# A nanobody on a glyoxalase-like surface

Let's begin with the surface our nanobody covers: two helical stretches, their neighbouring loops and a bit of strand. It mixes greasy side chains, exposed backbone and a few charges, and it belongs to a glyoxalase-like domain-containing protein from Actinomycetes.

The target: MSEDQTRPVPADESRVRIGGVVIDANDLDLLTGFWSALLGRPVTRREPEWVSLGPDLALQLVPERRTVKNRIHLDLVADDLERASARAARLGASPVGPLHEDLWQVWQDPEGNEFCLCRS

The starting nanobody: QVQLAETGGGLVQPGGARTLSCAASESINKFLPMGWYRQAPGKPRELVAEISIGDNTNYGDSLKGRFTISRDNAANTVNLQMNNLAPEDTALYYCNAFRFADDELKDYWGQGTQVTVSS

Modelled complex:
Amino acid sequence: MSEDQTRPVPADESRVRIGGVVIDANDLDLLTGFWSALLGRPVTRREPEWVSLGPDLALQLVPERRTVKNRIHLDLVADDLERASARAARLGASPVGPLHEDLWQVWQDPEGNEFCLCRS
Amino acid sequence: QVQLAETGGGLVQPGGARTLSCAASESINKFLPMGWYRQAPGKPRELVAEISIGDNTNYGDSLKGRFTISRDNAANTVNLQMNNLAPEDTALYYCNAFRFADDELKDYWGQGTQVTVSS
């Protein structure tokens, strides 16, 4: 007979939650324009090195260019993948690799940050 | 203030060719897409061609294969090569550029250049 005892977990009075995602940008206004237009989100806060696009997404000015594959990326759900893909391309994104299983495809924004466009 | 200047318009015979050029007062690499629209008398303005910062192109439905858009970074222009022109191509051709400025998305337009295809 196996005994599955989960050790007691102490009450935790402090929790963490995901507050948002920050996209690093070399040209803050260029990349803000791309993400603002793609997502239909206006600027909600502006600082010299920071732009917020709502409560959970922001862009941050950084000097470092992307040199390796991102290990975290956004999954974006589109109600019409073909039209969303055409729009992303018109805004300056580029596809990376094939459309997987007719459901999702990896893209890069104008500065090479990776994201996925996914069928809903 | 962003300024867009169109050149290359004029009178052309049917079957002829023209290259329109759009010069920008700032680097063309500061805009997301740039492109060409046209408006014939009594008709709405319509997309002719656009090219994104990523070099993806998009053409109006009625223009397949006759028009080509390109970027010339050395000249800082966006160019429209128009071939096999017909009277229905007669229109005022406008350069457009789209970007984020002053915390909002903005379109910029040139004054337009007239292309007239005569018989």
């Amino acid at each position: 007979m196996s005994e599955d005892q989960t050790r007691p977990v102490p009450a935790d009075e402090s929790r963490v939650r995901i507050g948002g995602v920050v996209i690093d940008a070399n040209d803050l206004d260029l990349l803000t324009g791309f993400w603002s237009a793609l997502l239909g989100r206006p600027v909600t806060r502006r600082e010299p090195e920071w732009v917020s696009l709502g409560p959970d997404l922001a862009l941050q000015l950084v000097p470092e260019r992307r040199t390796v594959k991102n290990r975290i990326h956004l999954d974006l759900v589109a109600d019409d993948l073909e039209r969303a893909s055409a729009r992303a391309a018109r805004l300056g994104a580029s596809p990376v690799g094939p459309l997987h299983e007719d459901l999702w495809q990896v893209w890069q924004d104008p500065e090479g940050n990776e994201f996925c466009l996914c069928r809903s | 203030q962003v300024q867009l200047a169109e050149t290359g318009g004029g009178l052309v015979q049917p079957g002829g060719a023209r290259t329109l050029s759009c010069a920008a007062s700032e680097s063309i690499n500061k805009f997301l897409p740039m492109g060409w629209y046209r408006q014939a008398p009594g008709k709405p303005r319509e997309l002719v061609a656009e090219i994104s910062i990523g070099d993806n192109t998009n053409y109006g439905d009625s223009l397949k294969g006759r028009f080509t858009i390109s970027r010339d970074n050395a000249a800082n222009t966006v160019n429209l090569q128009m071939n096999n022109l017909a009277p229905e191509d007669t229109a005022l051709y406008y350069c457009n550029a789209f970007r984020f400025a002053d915390d909002e998305l903005k379109d910029y337009w040139g004054q337009g250049t007239q292309v007239t295809v005569s018989s």

Every structure and binding effect we discuss comes from calculation, with nothing measured at the bench. Numbering runs sequentially along each chain, without an antibody scheme.

At the outset, the binder's CDR1 and CDR3 lie along the target helix carrying L30 to A37, while CDR2 meets the region around the target's R90. Swaps are always in the binder, and we compare each variant with the parent, the best design so far.

## L32W and E50D

The binder's L32, in CDR1, rests against the target's L30, G33 and F34, and its E50, in CDR2, forms a salt bridge with the target's R90. In silico, L32W with E50D should lower affinity sharply.

The variant finds no reliable placement. Tryptophan may be too bulky, or aspartate too short to reach the arginine; we can't separate the two.

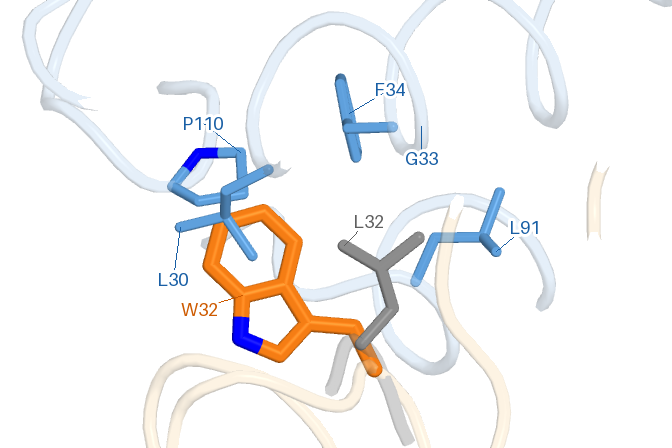
L32W, laid onto the parent's pose near target L30, G33 and F34, with the old side chain gray, the new one orange and target residues blue. Throughout, dashed lines are the polar contacts of just the one model drawn; the text goes by what most predictions agree on, which may be fewer bonds.

## P33G and I53P

P33 in CDR1 grazes the target's R90, and I53 in CDR2 leans on the target's P110. If we introduce both swaps, the prediction is much looser binding.

Again, the binding position is uncertain. Removing one proline and adding another changes backbone freedom in both loops, which could distort either.

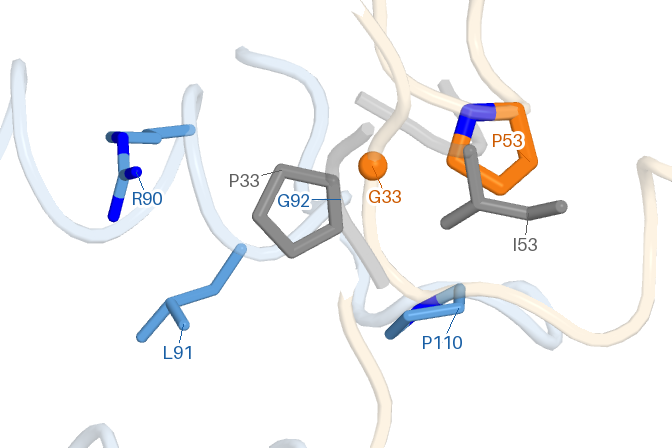
P33G and I53P, with target R90, L91, G92 and P110.

## G54N

G54, in CDR2, only brushes the target's G92 and S94. Provided G54N is present, the binder's predicted hold stays about the same.

The asparagine hydrogen-bonds to the backbone of G92. But the binder's S52 loses its bond to the target's A89 backbone, and I53 leaves P110, so gain and loss may cancel. We keep the parent.

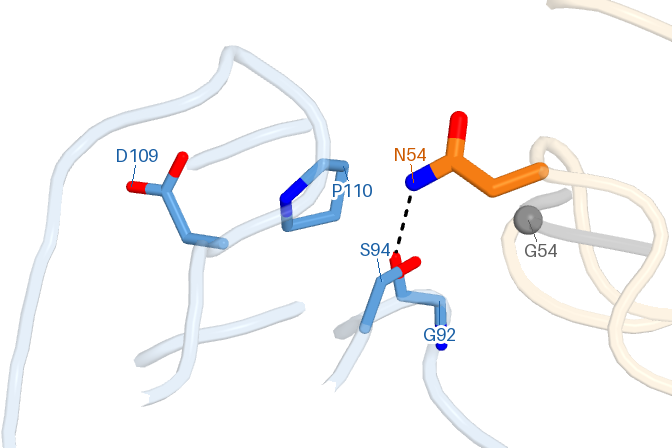
G54N, with target G92 and S94.

## G54N and F100L

Now the same swap at that lightly touching glycine comes with one in CDR3, where F100 lies across the target's D29, T32, G33 and V43. In silico, the pair should raise affinity greatly.

N54 makes the same trade as before. L100 keeps to T32 and V43, while the binder's D103 gains contact with V43 and its L105 with the target's S36. Since G54N alone changes little, F100L probably drives the gain, at least alongside N54. Perhaps the smaller side chain lets CDR3 settle closer. This is our new parent.

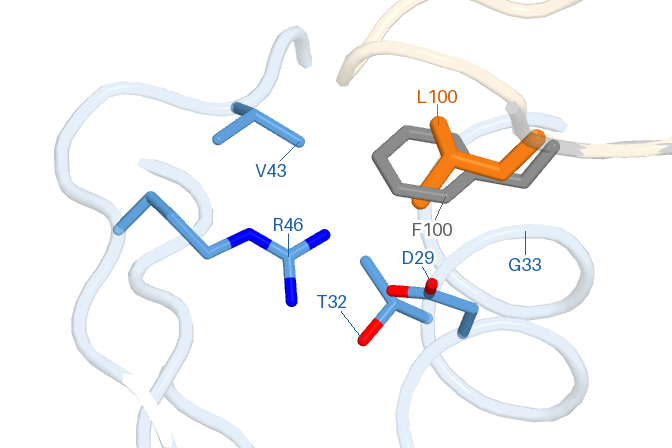
F100L, with target D29, T32, G33 and V43.

## S52D

In this parent, CDR2's S52 sits lightly against the target's A89 through G92. Introduce S52D, and we expect far looser binding.

The aspartate contacts G92, but the binder's N56 loses its hydrogen bonds to the target backbone at A89 and A93. A negative charge near backbone carbonyls may push the loop out of position.

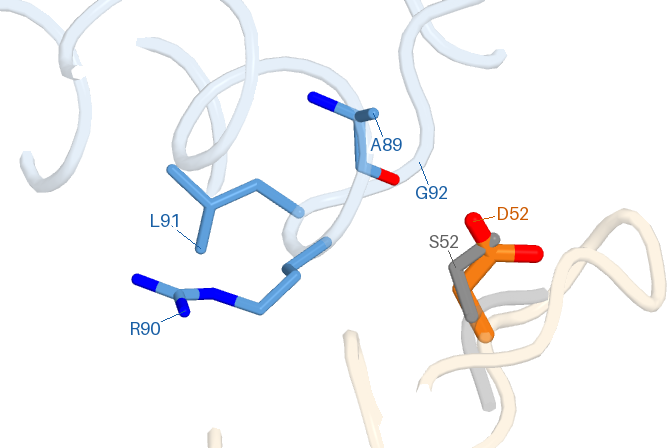
S52D, with target A89, R90, L91 and G92.

## L105Y

L105, in CDR3, covers G33, S36 and A37 on the target helix. With L105Y present, the modelled hold loosens a great deal.

Tyrosine hydrogen-bonds to S36 and the A37 backbone, yet the binder's F98 comes away from the target's A37 and L91. The larger ring seems to displace its neighbour, at a cost the new bonds don't repay.

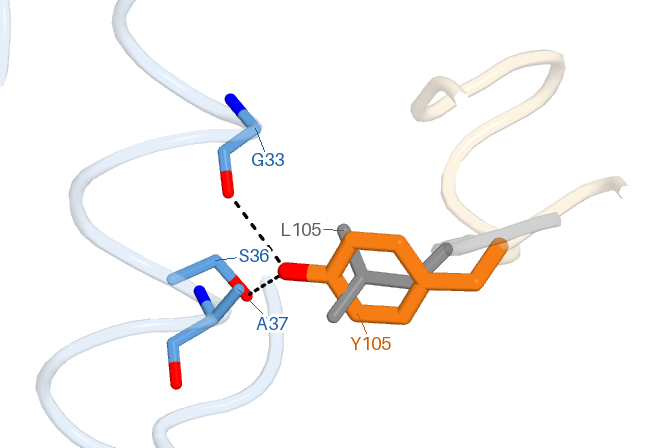
L105Y, with target G33, S36 and A37.

## N54S

Back in CDR2, N54 hydrogen-bonds to the target's G92 backbone. In silico, N54S should raise affinity.

Serine keeps that bond and also nestles against G92, while the binder's I53 moves from the target's L30 back to P110. A shorter side chain apparently supplies the bond without dislodging its neighbour. The parent now carries S54 and L100.

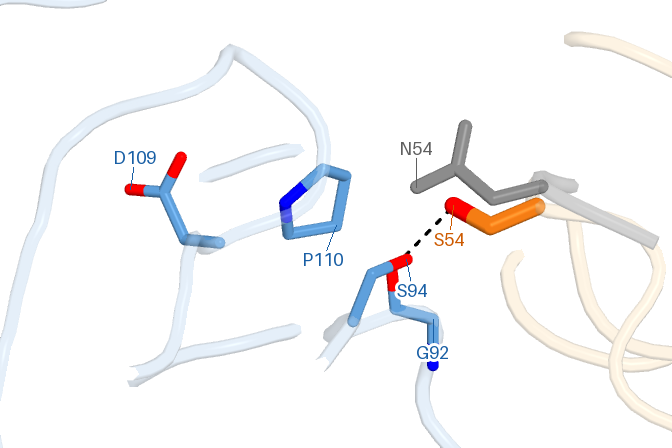
N54S, with target G92, S94 and P110.

## F98R and D103G

Both positions lie in CDR3. F98 contacts the target's A37 and L91, while D103 touches V43 and forms a salt bridge with R46. If we make both swaps, we see much looser binding in the model.

No dependable complex emerges. We have put a charge against a hydrophobic patch and removed an ion pair, and either could be responsible.

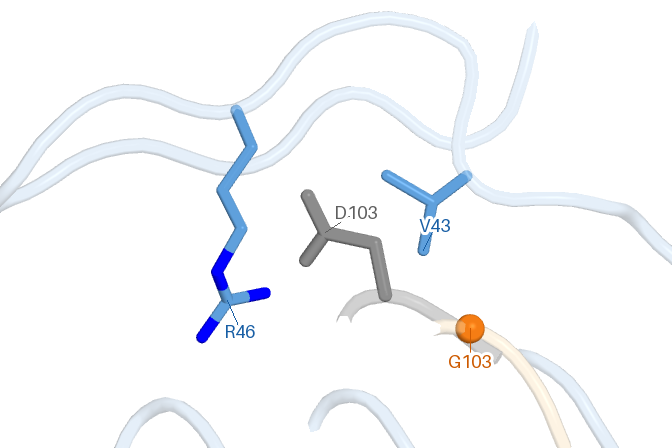
D103G, with target V43 and R46.

## F98A

Here we change only F98, the ring against the target's A37 and L91. Provided F98A is present, the hold is predicted to loosen.

Alanine makes no lasting contact, the binder's L105 slips off the target's G33 and S36, and its L100 shifts from V43 toward D29 and G33. The ring probably both covers its patch and braces CDR3.

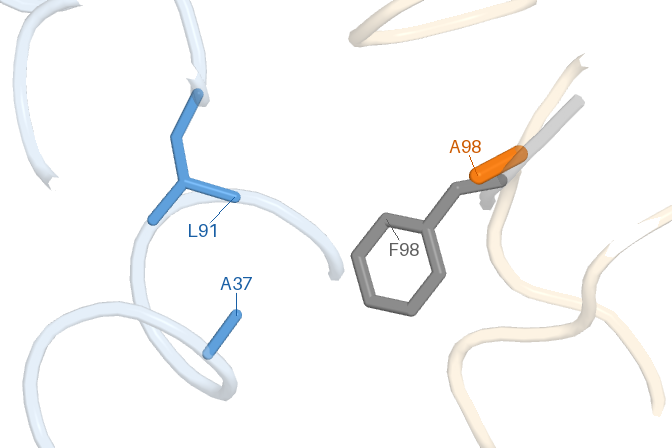
F98A, with target A37 and L91.

## L32F and N56R

L32 sits on the target's L30, G33 and F34, and CDR2's N56 bonds to the target backbone at A89 and A93. In silico, these swaps together should cut affinity heavily.

Phenylalanine keeps leucine's partners and adds the target's L91. Arginine still touches A89 but makes neither hydrogen bond, and the binder's N58 leaves R90. The missing bonds are a plausible cause, though crowding by the ring could contribute.

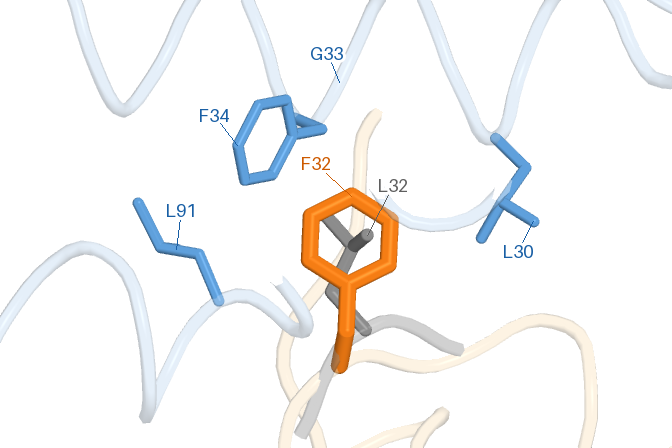
L32F, with target L30, G33, F34 and L91.

## F98L and D103G

We return to F98, on the target's A37 and L91, and D103, paired with R46. Introduce F98L with D103G, and computed binding is far looser.

Leucine scarcely reaches L91, glycine only skims V43 and R46, and the binder's L105 loses S36. Both swaps remove interface, so they may share the blame.

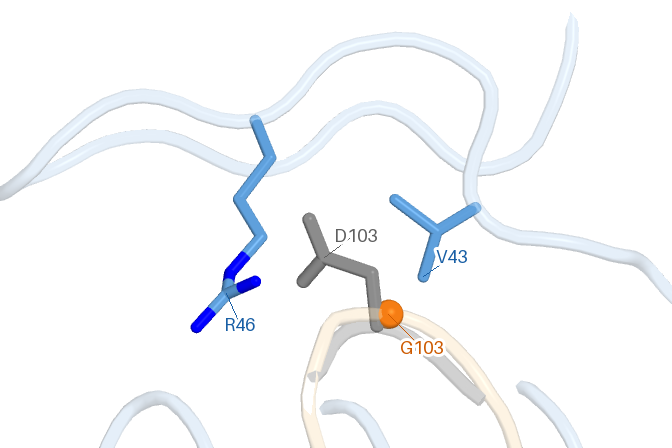
D103G, with target V43 and R46.

## S54R and D103G

S54 bonds to the target's G92 backbone, and D103 holds the salt bridge to R46. With both swaps present, the hold is expected to loosen greatly.

Arginine touches G92 and bonds to the target's P110 backbone, while the binder's I53 moves from P110 to L30. The salt bridge is gone. D103G recurs in variants that fare badly, which is suggestive, but each carries another swap.

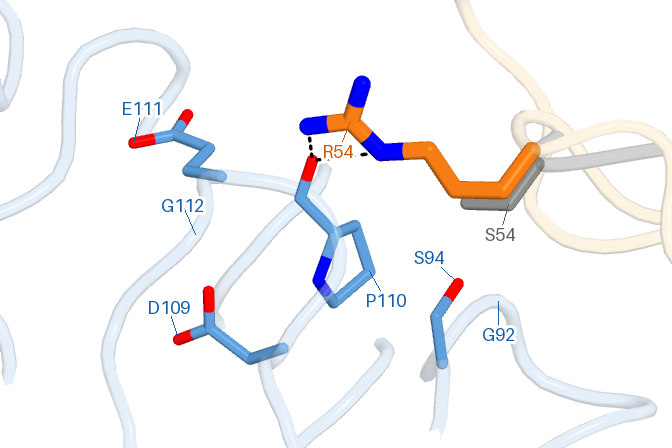
S54R, with target G92 and P110.

## L32N

This variant changes only L32, on the target's L30, G33 and F34. In silico, L32N should lower affinity steeply.

Asparagine bonds to the target's L91 backbone but gives up the hydrophobic contacts. Its size is close to leucine's, so polarity is the likely problem.

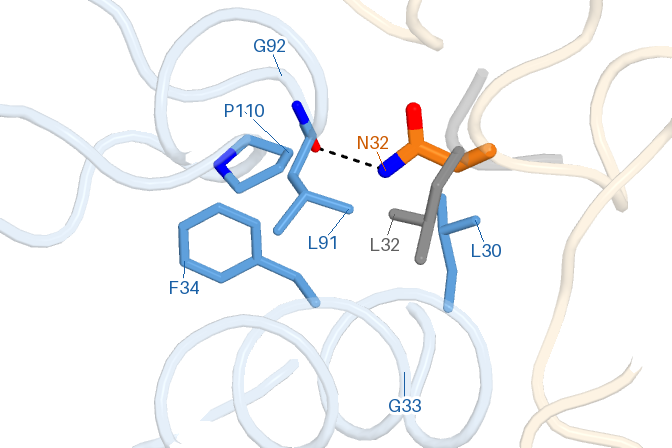
L32N, with target L30, G33, F34 and L91.

## D103L

D103 lies against the target's V43 and R46, its charge complementing the arginine's. If we introduce D103L, we predict looser binding.

Leucine touches both residues but cannot form the salt bridge. This suggests that the charge itself contributes.

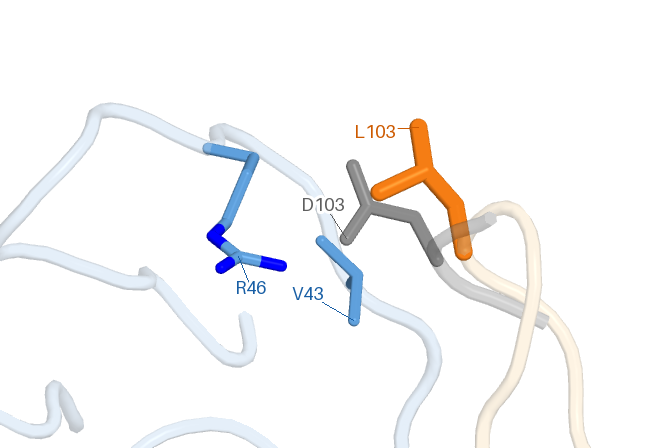
D103L, with target V43 and R46.

## K30A

The binder's K30, in CDR1, forms a salt bridge with the target's D27. Provided K30A is present, the modelled hold remains roughly steady.

The bridge disappears and alanine just brushes the target's L30. The binder's N56 and N58 also ease off A89 and R90. The contacts don't explain this tolerance, though an ion pair exposed to water can be worth little. The parent stays.

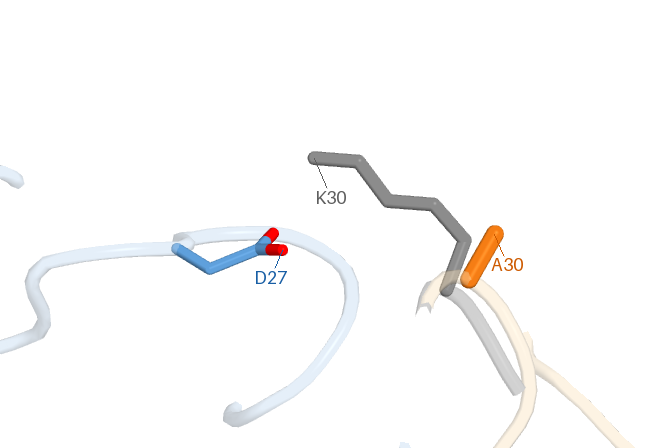
K30A, with target D27.

## I53L

I53, in CDR2, rests on the target's P110. In silico, I53L should leave affinity about unchanged.

Leucine contacts the target's L30 instead, and the binder's S54 sits less snugly on G92. One hydrophobic contact seems to stand in for another, and we retain isoleucine.

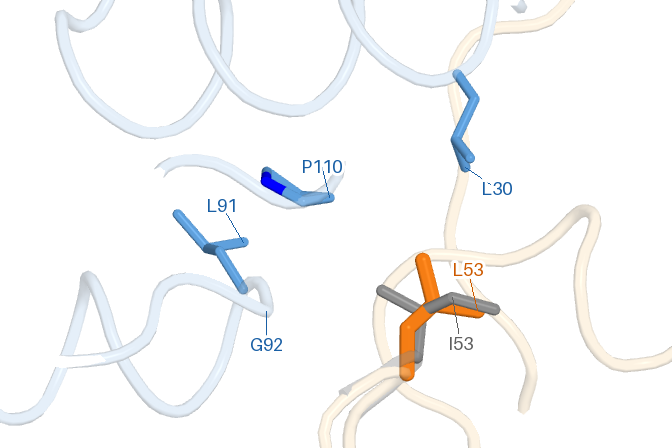
I53L, with target L30 and P110.

## What this target wants

The best design is the N54S variant, which differs from the start by G54S and F100L. Its interface is modelled with confidence, and its predicted binding is far stronger than the starting nanobody's.

Its sequence: QVQLAETGGGLVQPGGARTLSCAASESINKFLPMGWYRQAPGKPRELVAEISISDNTNYGDSLKGRFTISRDNAANTVNLQMNNLAPEDTALYYCNAFRLADDELKDYWGQGTQVTVSS

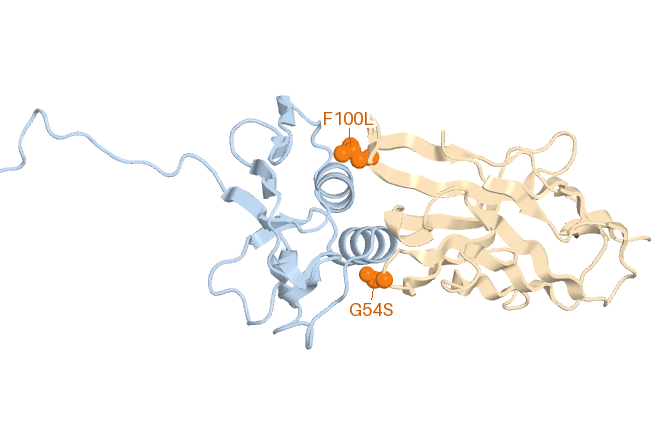
The final complex, with the target pale blue, the binder pale orange and the side chains changed by G54S and F100L as orange spheres.

The predictions favor well-fitted hydrophobic side chains along the target's L30 to A37 helix: leucines at binder positions 32, 100 and 105, and phenylalanine at 98, reaching across to the target's L91.

Around the target's A89 to A93, they favor compact, neutral polar residues, with binder S54 and N56 bonding to the backbone and S52 beside them. They also favor an acid at binder position 103, facing R46. The binder's E50 keeps its bridge to R90, though its separate worth is untested. Position 30 tolerates alanine, and 53 accepts leucine.

What they advise avoiding is a polar side chain at binder position 32, a negative charge at 52, a bulky ring at 105, a small residue at 98 and loss of the charge at 103. On this surface, a new hydrogen bond appears to help only when the packing around it survives.